Biochemist: The target is a 4Fe-4S dicluster domain-containing protein from Roseobacter.

Target sequence: MTLVITSACIDVKDGICTTSCPVDCIYEGESMYYIHPTECIECGMCESICPVDAIRYDDEVGEEEQAFVALNDAAFRDADGRMAEPGGWKKGDAPVKDPPDLLGLVQPKTSAVG

Starting minibinder: GIYFEEFRRDKYGNLYEIRTYEINGRYFREVLDLNRGRVVVPRVRLSKSFFRRIIRRLRRRYGIRQ

Structural biologist: All the structures and binding outcomes we discuss are computed predictions, not measurements.

Biochemist: The first step swaps K11V, S49K and F50E in the binder. Lys11 forms a salt bridge with target Glu39, Ser49 has no lasting contact, and Phe50 rests against target Glu47 and Ser48. What happens?

Structural biologist: Predicted binding is unchanged, so the starting design remains the incumbent, our best so far. Val11 still touches target Glu39, Lys49 stays free, and Glu50 hydrogen-bonds to target Ser48. Gains and losses may cancel.

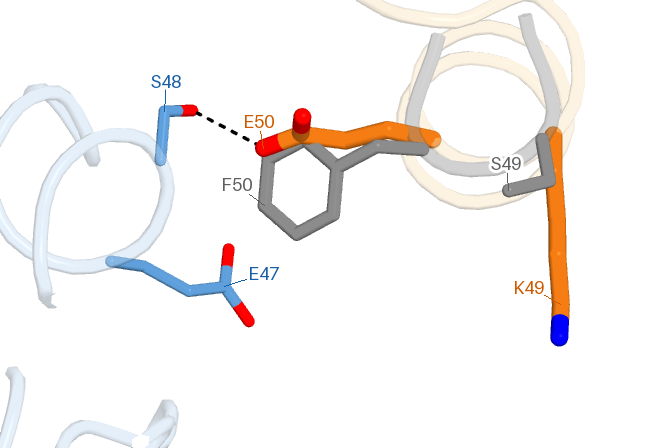
F50E and S49K near target Glu47 and Ser48, with old side chains gray, new ones orange and target residues blue. These views use one predicted model apiece and draw its polar contacts as dashes; the text counts only contacts that most of the models share.

Biochemist: What about R9N and R61F? Arg9 grazes target Ile41, and Arg61, on the helix, lies against target Met1 and Tyr57.

Structural biologist: Again predicted binding is about level, and the incumbent stays. Asn9 remains peripheral, while Phe61 keeps only target Met1. Neither arginine seems essential.

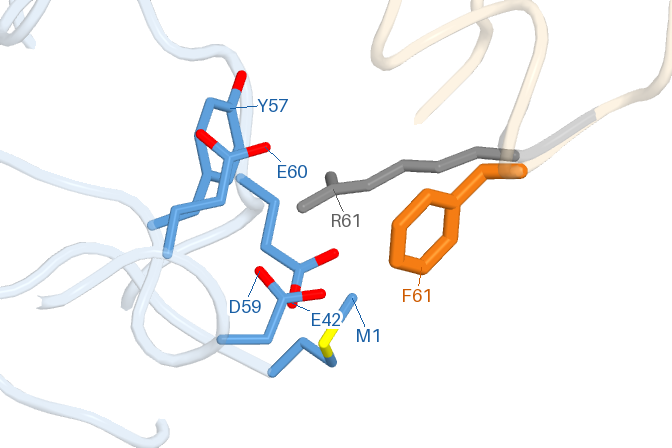
R61F with target Met1, Tyr57, Asp59 and Glu60.

Biochemist: Now D10K and R57H. Asp10 skims target Val23 and Ile41. Arg57 forms salt bridges with target Glu47 and Glu60 and leans on target Tyr57.

Structural biologist: These reduce predicted binding. The complex cannot be placed reliably, so the new contacts are unknown. Histidine is shorter and mostly neutral, probably a poor partner for those glutamates, though D10K may contribute.

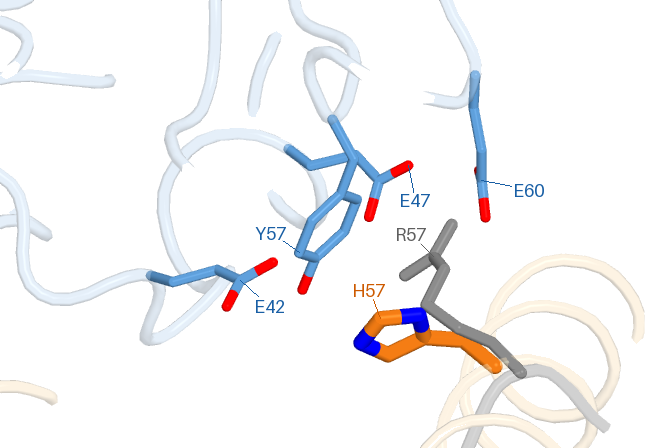
R57H overlaid on the incumbent's pose, near target Glu47, Tyr57 and Glu60.

Biochemist: And V31L with F50R? Val31, on the third strand, meets target Pro22 and Met45, while Phe50 covers target Glu47 and Ser48.

Structural biologist: Predicted binding is greatly improved, making this the incumbent. The longer Leu31 also reaches target Cys43. Arg50 hydrogen-bonds to the backbone of target Glu47, Ser48 and Cys50 and pairs with target Asp53. Fuller packing and charge complementarity could both help.

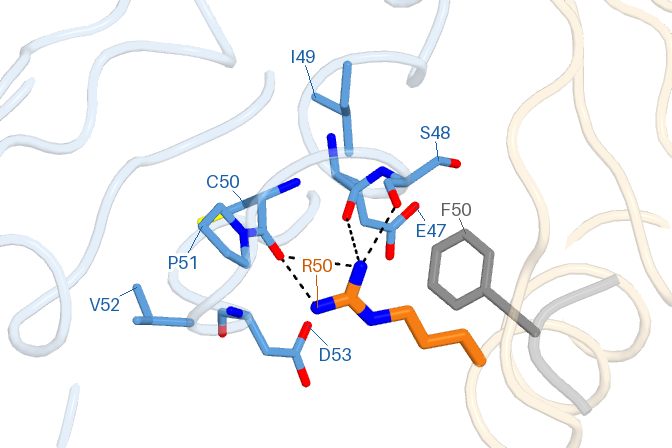
F50R beside target Glu47, Ser48, Cys50 and Asp53.

Biochemist: Next are R29F and R60Q. Here Arg29 hydrogen-bonds to the target's Gly44 backbone and Ser48, touches Met45 and forms a salt bridge with Glu47. Arg60 pairs with target Glu60.

Structural biologist: The result is a large reduction in predicted binding. Phe29 lies against target Gly44, Met45 and Ser48, but its ring cannot replace those hydrogen bonds, and Gln60 loses contact. Giving up both polar anchors is the likely cost.

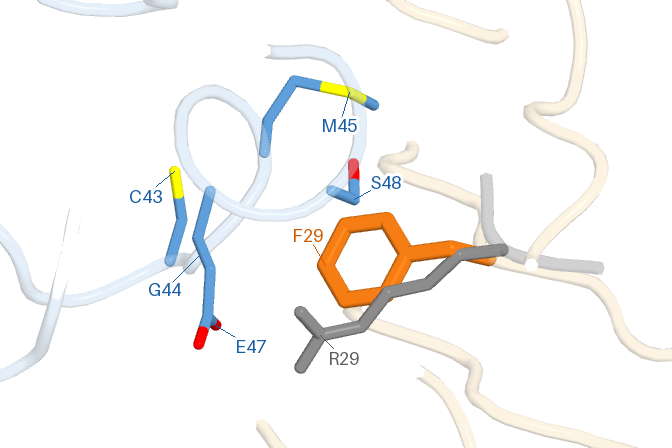
R29F with target Gly44, Met45, Glu47 and Ser48.

Biochemist: How do L46M and I64L fare? Both are in loops, Leu46 against target Ser48 and Ile64 without a regular partner.

Structural biologist: Predicted binding is improved, and both swaps carry forward. Met46 only brushes target Ser48, Leu64 stays unengaged, and binder Ile54 now meets target Glu47. The contacts don't really explain the gain.

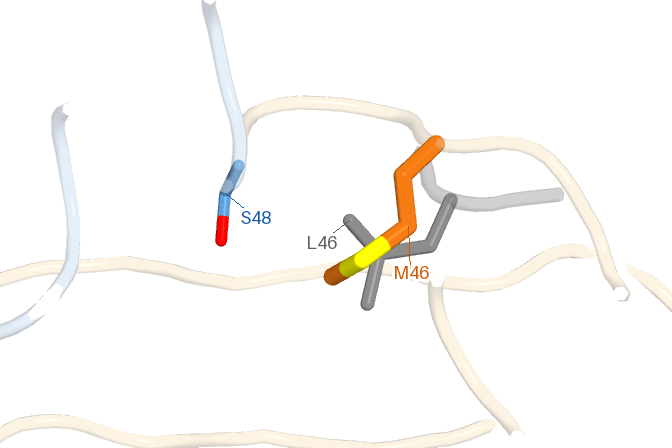
L46M next to target Ser48.

Biochemist: Take D10G, R29L and R57F. Asp10 is marginal, Arg29 bonds to target Gly44 and Ser48, and Arg57 bridges target Glu47 and Glu60.

Structural biologist: Predicted binding is sharply reduced, with no trustworthy arrangement to inspect. Hydrophobic side chains can supply neither arginine's polar interactions, which probably matters, although the glycine could also loosen the strand.

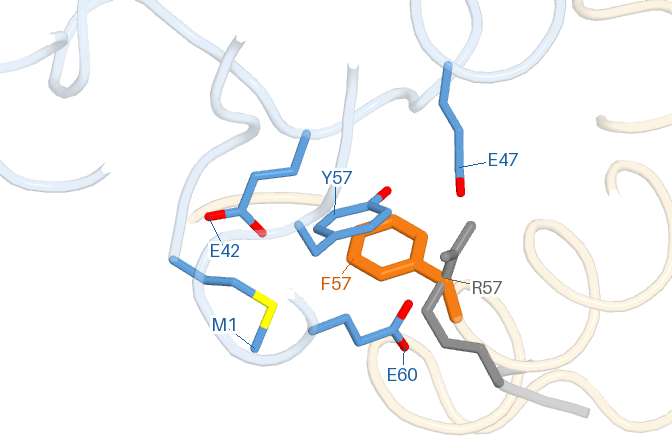
R57F overlaid on the incumbent's pose, near target Glu47, Tyr57 and Glu60.

Biochemist: What of I18N, M46Q and I54L? Ile18, on the second strand, touches target Cys43, Met46 grazes target Ser48, and Ile54 contacts target Glu47.

Structural biologist: Together they reduce predicted binding. Asn18 and Gln46 hydrogen-bond to the backbone of target Cys43 and Ser48 respectively, but Leu54 makes only glancing contact and binder Arg50 loses its bond to target Glu47. The new bonds may not repay the cost of stripping water from polar groups.

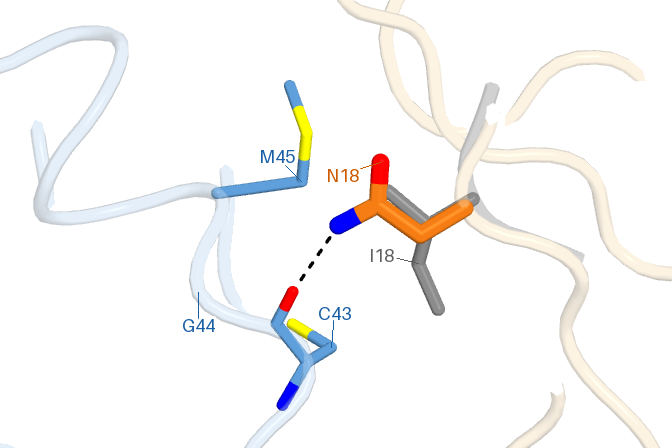
I18N with target Cys43, Gly44 and Met45.

Biochemist: Then V41L and I54T. Val41, on the fourth strand, sits against target Ser20 and Met45, and Ile54 against target Glu47.

Structural biologist: Predicted binding is reduced. Leu41 loses target Met45, and Thr54 hardly reaches target Glu47. Binder Arg57 trades target Glu47 for Glu42 and Asp59. Looser packing is a plausible cause.

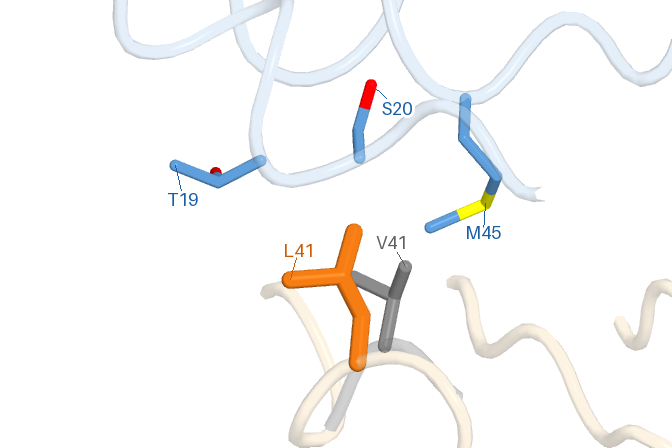
V41L near target Thr19, Ser20 and Met45.

Biochemist: Consider R29G and R61K. Arg29 engages target Gly44, Met45 and Ser48. Arg61 touches target Met1 and Tyr57 and here pairs with target Asp59.

Structural biologist: This pair also reduces predicted binding. Gly29 retains only a trace of contact with target Met45, and Lys61 disengages. Since an earlier swap at 61 is tolerated, I suspect the missing Arg29 side chain more.

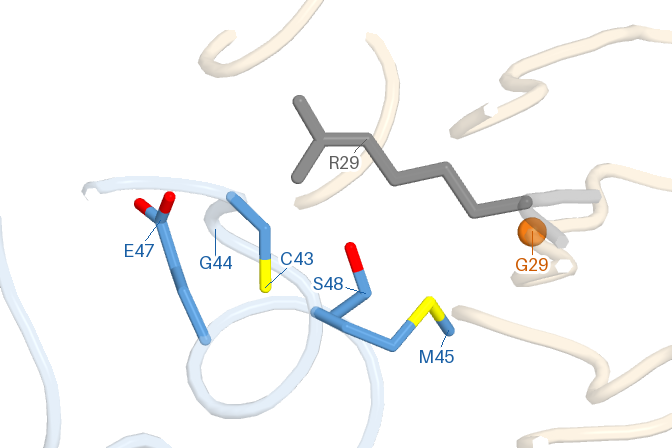
R29G with target Gly44, Met45, Glu47 and Ser48.

Biochemist: And R8N with R57S? Arg8, on the first strand, lies along target Ile41, Glu42 and Cys43, hydrogen-bonding to the backbone of the first two. Arg57 bridges target Glu47 and Glu60.

Structural biologist: Predicted binding is much reduced. Asn8 holds only target Ile41, and Ser57 offers a hydrogen bond to target Glu60 in place of the salt bridges. Both replacements look too short.

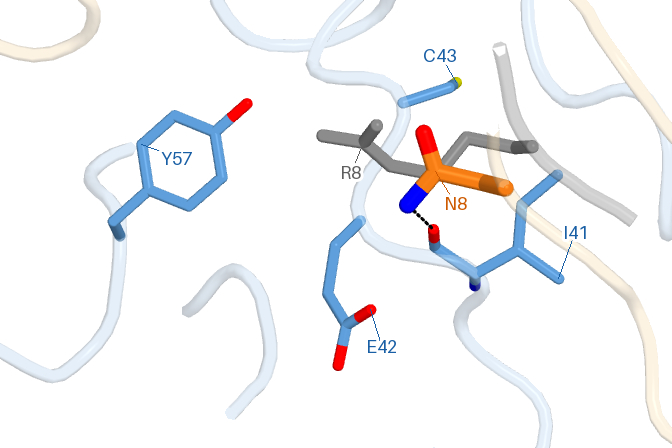
R8N beside target Ile41, Glu42 and Cys43.

Biochemist: Now D10R, Y16W and R57Y. Asp10 skims target Val23 and Ile41, Tyr16 covers target Pro22 and Ile41, and Arg57 has its glutamate partners.

Structural biologist: There is a steep reduction in predicted binding. Arg10 finds no partner, Trp16 keeps the old contacts, and binder Arg8 loses part of its hold. Tyr57 hydrogen-bonds to target Asp59 but forms no salt bridge, again suggesting that charge matters here.

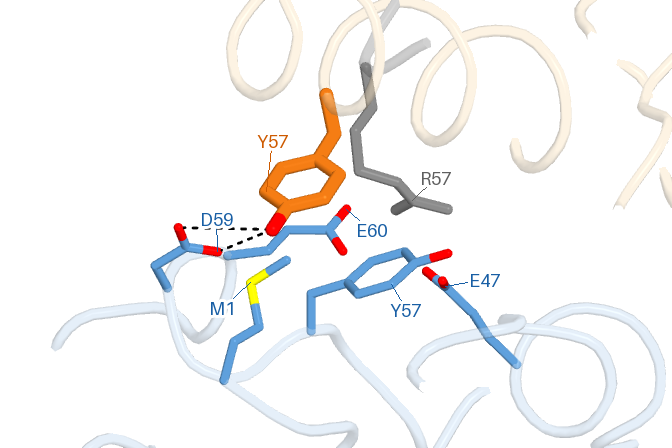
R57Y with target Glu47, Tyr57, Asp59 and Glu60.

Biochemist: What about M46T and R50K? Met46 brushes target Ser48. Arg50 bonds to the backbone of target Glu47, Ser48 and Cys50 and pairs with target Asp53.

Structural biologist: Predicted binding is reduced. Thr46 loses touch. Lys50 keeps the salt bridge and the bond to target Glu47, but no longer lies against target Ser48. Charge alone apparently isn't enough, though either swap could be responsible.

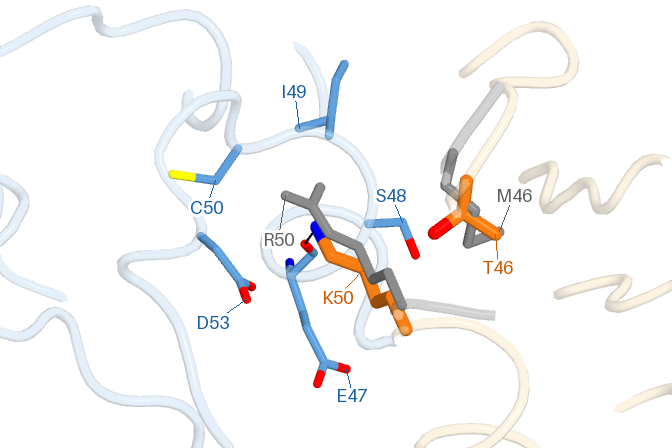
R50K and M46T near target Glu47, Ser48, Cys50 and Asp53.

Biochemist: Next come R50L and R65P. Arg50 has that same network, and Arg65, near the binder's C-terminus, has no stable contact.

Structural biologist: This step improves predicted binding and becomes the incumbent. Leu50 nestles against target Glu47 and Ser48, Pro65 stays free, and binder Leu31 regains target Cys43. So the polar network is dispensable. A snug fit may count more at 50, though the proline could contribute.

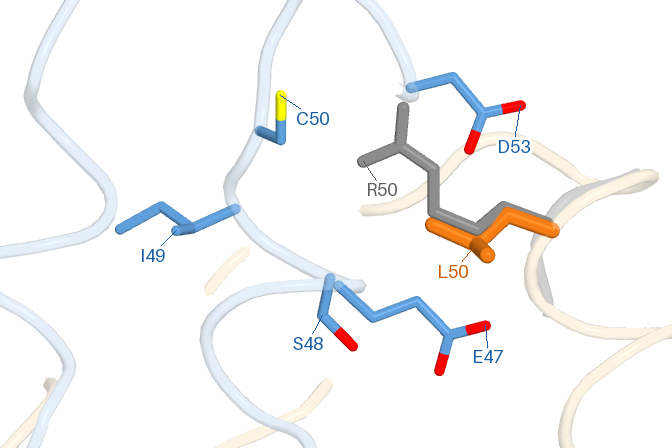
R50L with target Glu47, Ser48, Cys50 and Asp53.

Biochemist: How about R8M and E30V? Arg8 runs along target Ile41 to Cys43 with its backbone bonds, and Glu30 grazes target Met45.

Structural biologist: Predicted binding is essentially unchanged, and the incumbent stands. Met8 covers the same stretch without hydrogen bonds, and Val30 remains marginal. Surface coverage may be what position 8 mainly provides.

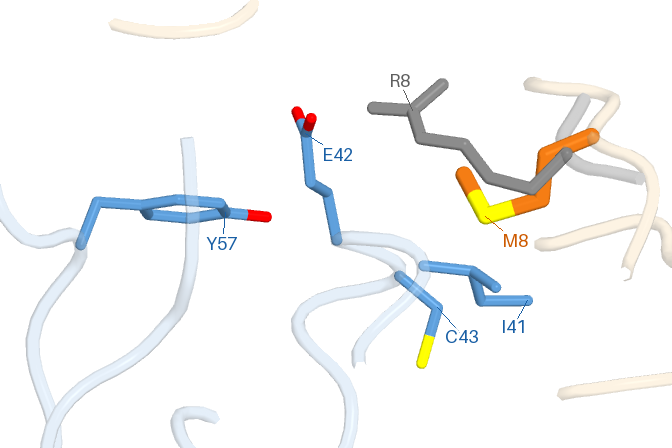
R8M beside target Ile41, Glu42 and Cys43.

Biochemist: And R9F with I18W? Arg9 just reaches target Ile41, and Ile18 rests on target Cys43.

Structural biologist: They reduce predicted binding substantially. Phe9 stays peripheral. Trp18 touches target Glu42 and Cys43 and bonds to the latter's backbone, while binder Arg8 loses its close fit against both, despite gaining a salt bridge. The bulky ring may crowd its neighbor.

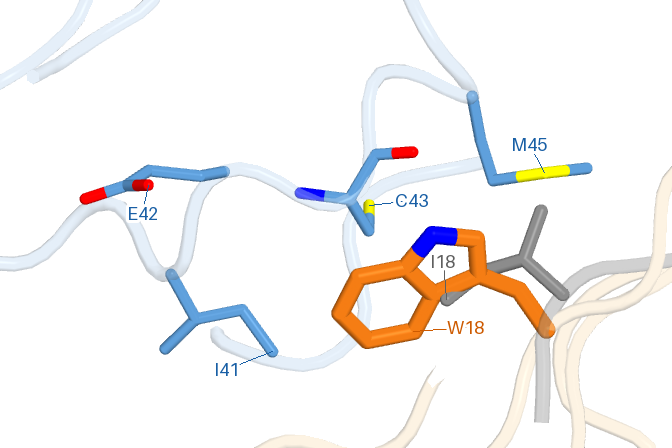
I18W with target Ile41, Glu42, Cys43 and Met45.

Biochemist: Take R8M, R53F and R60K. Arg8 lines target Ile41 to Cys43. Arg53 pairs with target Glu47 and Asp53, though close to the like-charged target Arg56. Arg60 pairs with target Glu60.

Structural biologist: Predicted binding is strongly reduced. Met8 covers its stretch as before, Phe53 touches only target Glu60, and Lys60 disengages. With R8M tolerated earlier, the helix's lost salt bridges are the likelier cause.

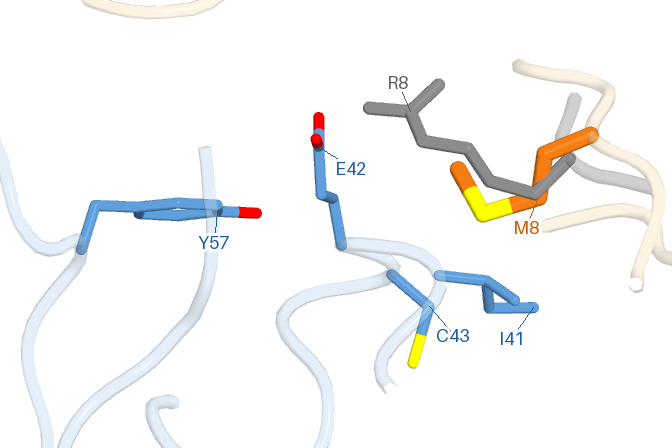
R8M against target Ile41, Glu42 and Cys43, with Tyr57 also drawn.

Biochemist: What of R9L, R29A and L31W? Arg9 is peripheral, Arg29 bonds to target Gly44 and Ser48, and Leu31 fits against target Pro22, Cys43 and Met45.

Structural biologist: Predicted binding is reduced by a wide margin, and the binder's placement is too uncertain to read contacts. Alanine cannot make Arg29's side-chain bonds, and tryptophan may be too large for position 31.

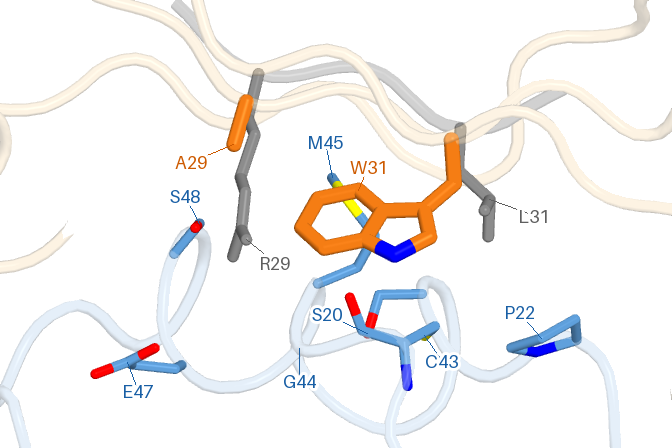
L31W and R29A overlaid on the incumbent's pose, near target Pro22, Cys43, Met45 and Ser48.

Biochemist: Now R8Y, V40I and V44T. Arg8 lies along target Ile41 to Cys43, Val40 touches target Pro22, and Val44 touches target Ile49.

Structural biologist: Predicted binding is improved, giving a new incumbent. Tyr8 lies against target Glu42 and Cys43, Ile40 keeps target Pro22, and Thr44 comes free. The broad ring or the larger isoleucine may fit better, but no swap can be credited alone.

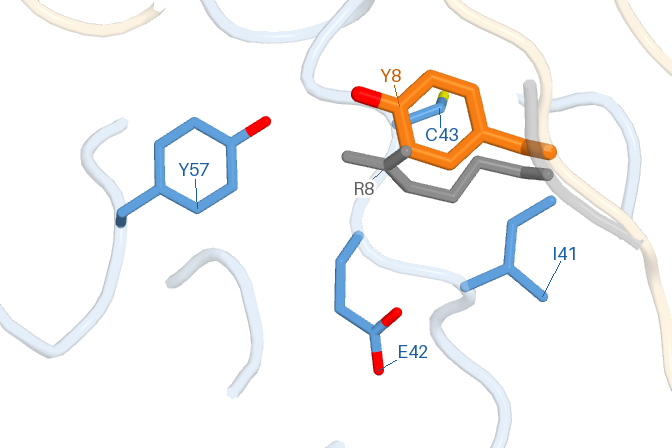
R8Y with target Ile41, Glu42, Cys43 and Tyr57.

Biochemist: Which design comes out best overall?

Structural biologist: That one, with a confidently modelled interface and predicted binding greatly improved over the start. It carries R8Y, V31L, V40I, V44T, L46M, F50L, I64L and R65P.

Final sequence: GIYFEEFYRDKYGNLYEIRTYEINGRYFRELLDLNRGRVIVPRTRMSKSLFRRIIRRLRRRYGLPQ

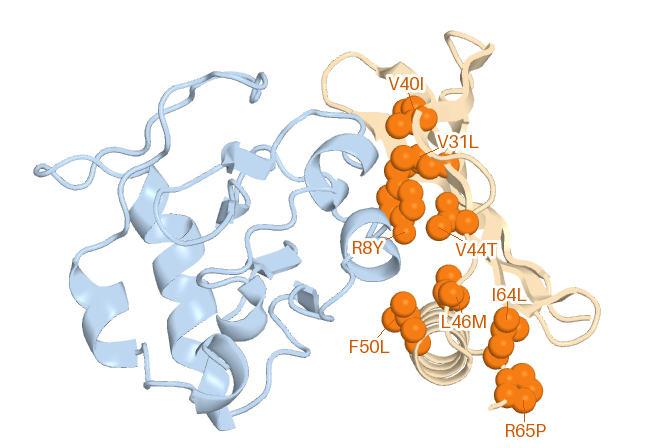
The final complex, target pale blue and binder pale orange, with side chains that differ from the start as orange spheres.

Biochemist: So what does this target want from a binder?

Structural biologist: The predictions favor a hydrophobic sheet face over the target's Ser20, Pro22 and Ile41 to Met45. The binder supplies it with Tyr8 and Tyr16 plus the mid-sized Ile18, Leu31, Ile40 and Val41. Within that face, they favor Arg29, hydrogen-bonded to target Gly44 and Ser48.

On the binder's helix, they favor Leu50 against target Glu47 and Ser48, and arginines at 53, 57 and 60 facing the acidic patch of target Glu47, Asp53 and Glu60. Binder Arg61 also makes contact but seems more negotiable.

They disfavor replacing binder Arg29 or Arg57, since every such variant has reduced predicted binding. Tryptophan at 18 or 31, asparagine at 8 or 18, and replacing Ile54 also look best avoided. These swaps all come in combinations, so each individual verdict is an inference.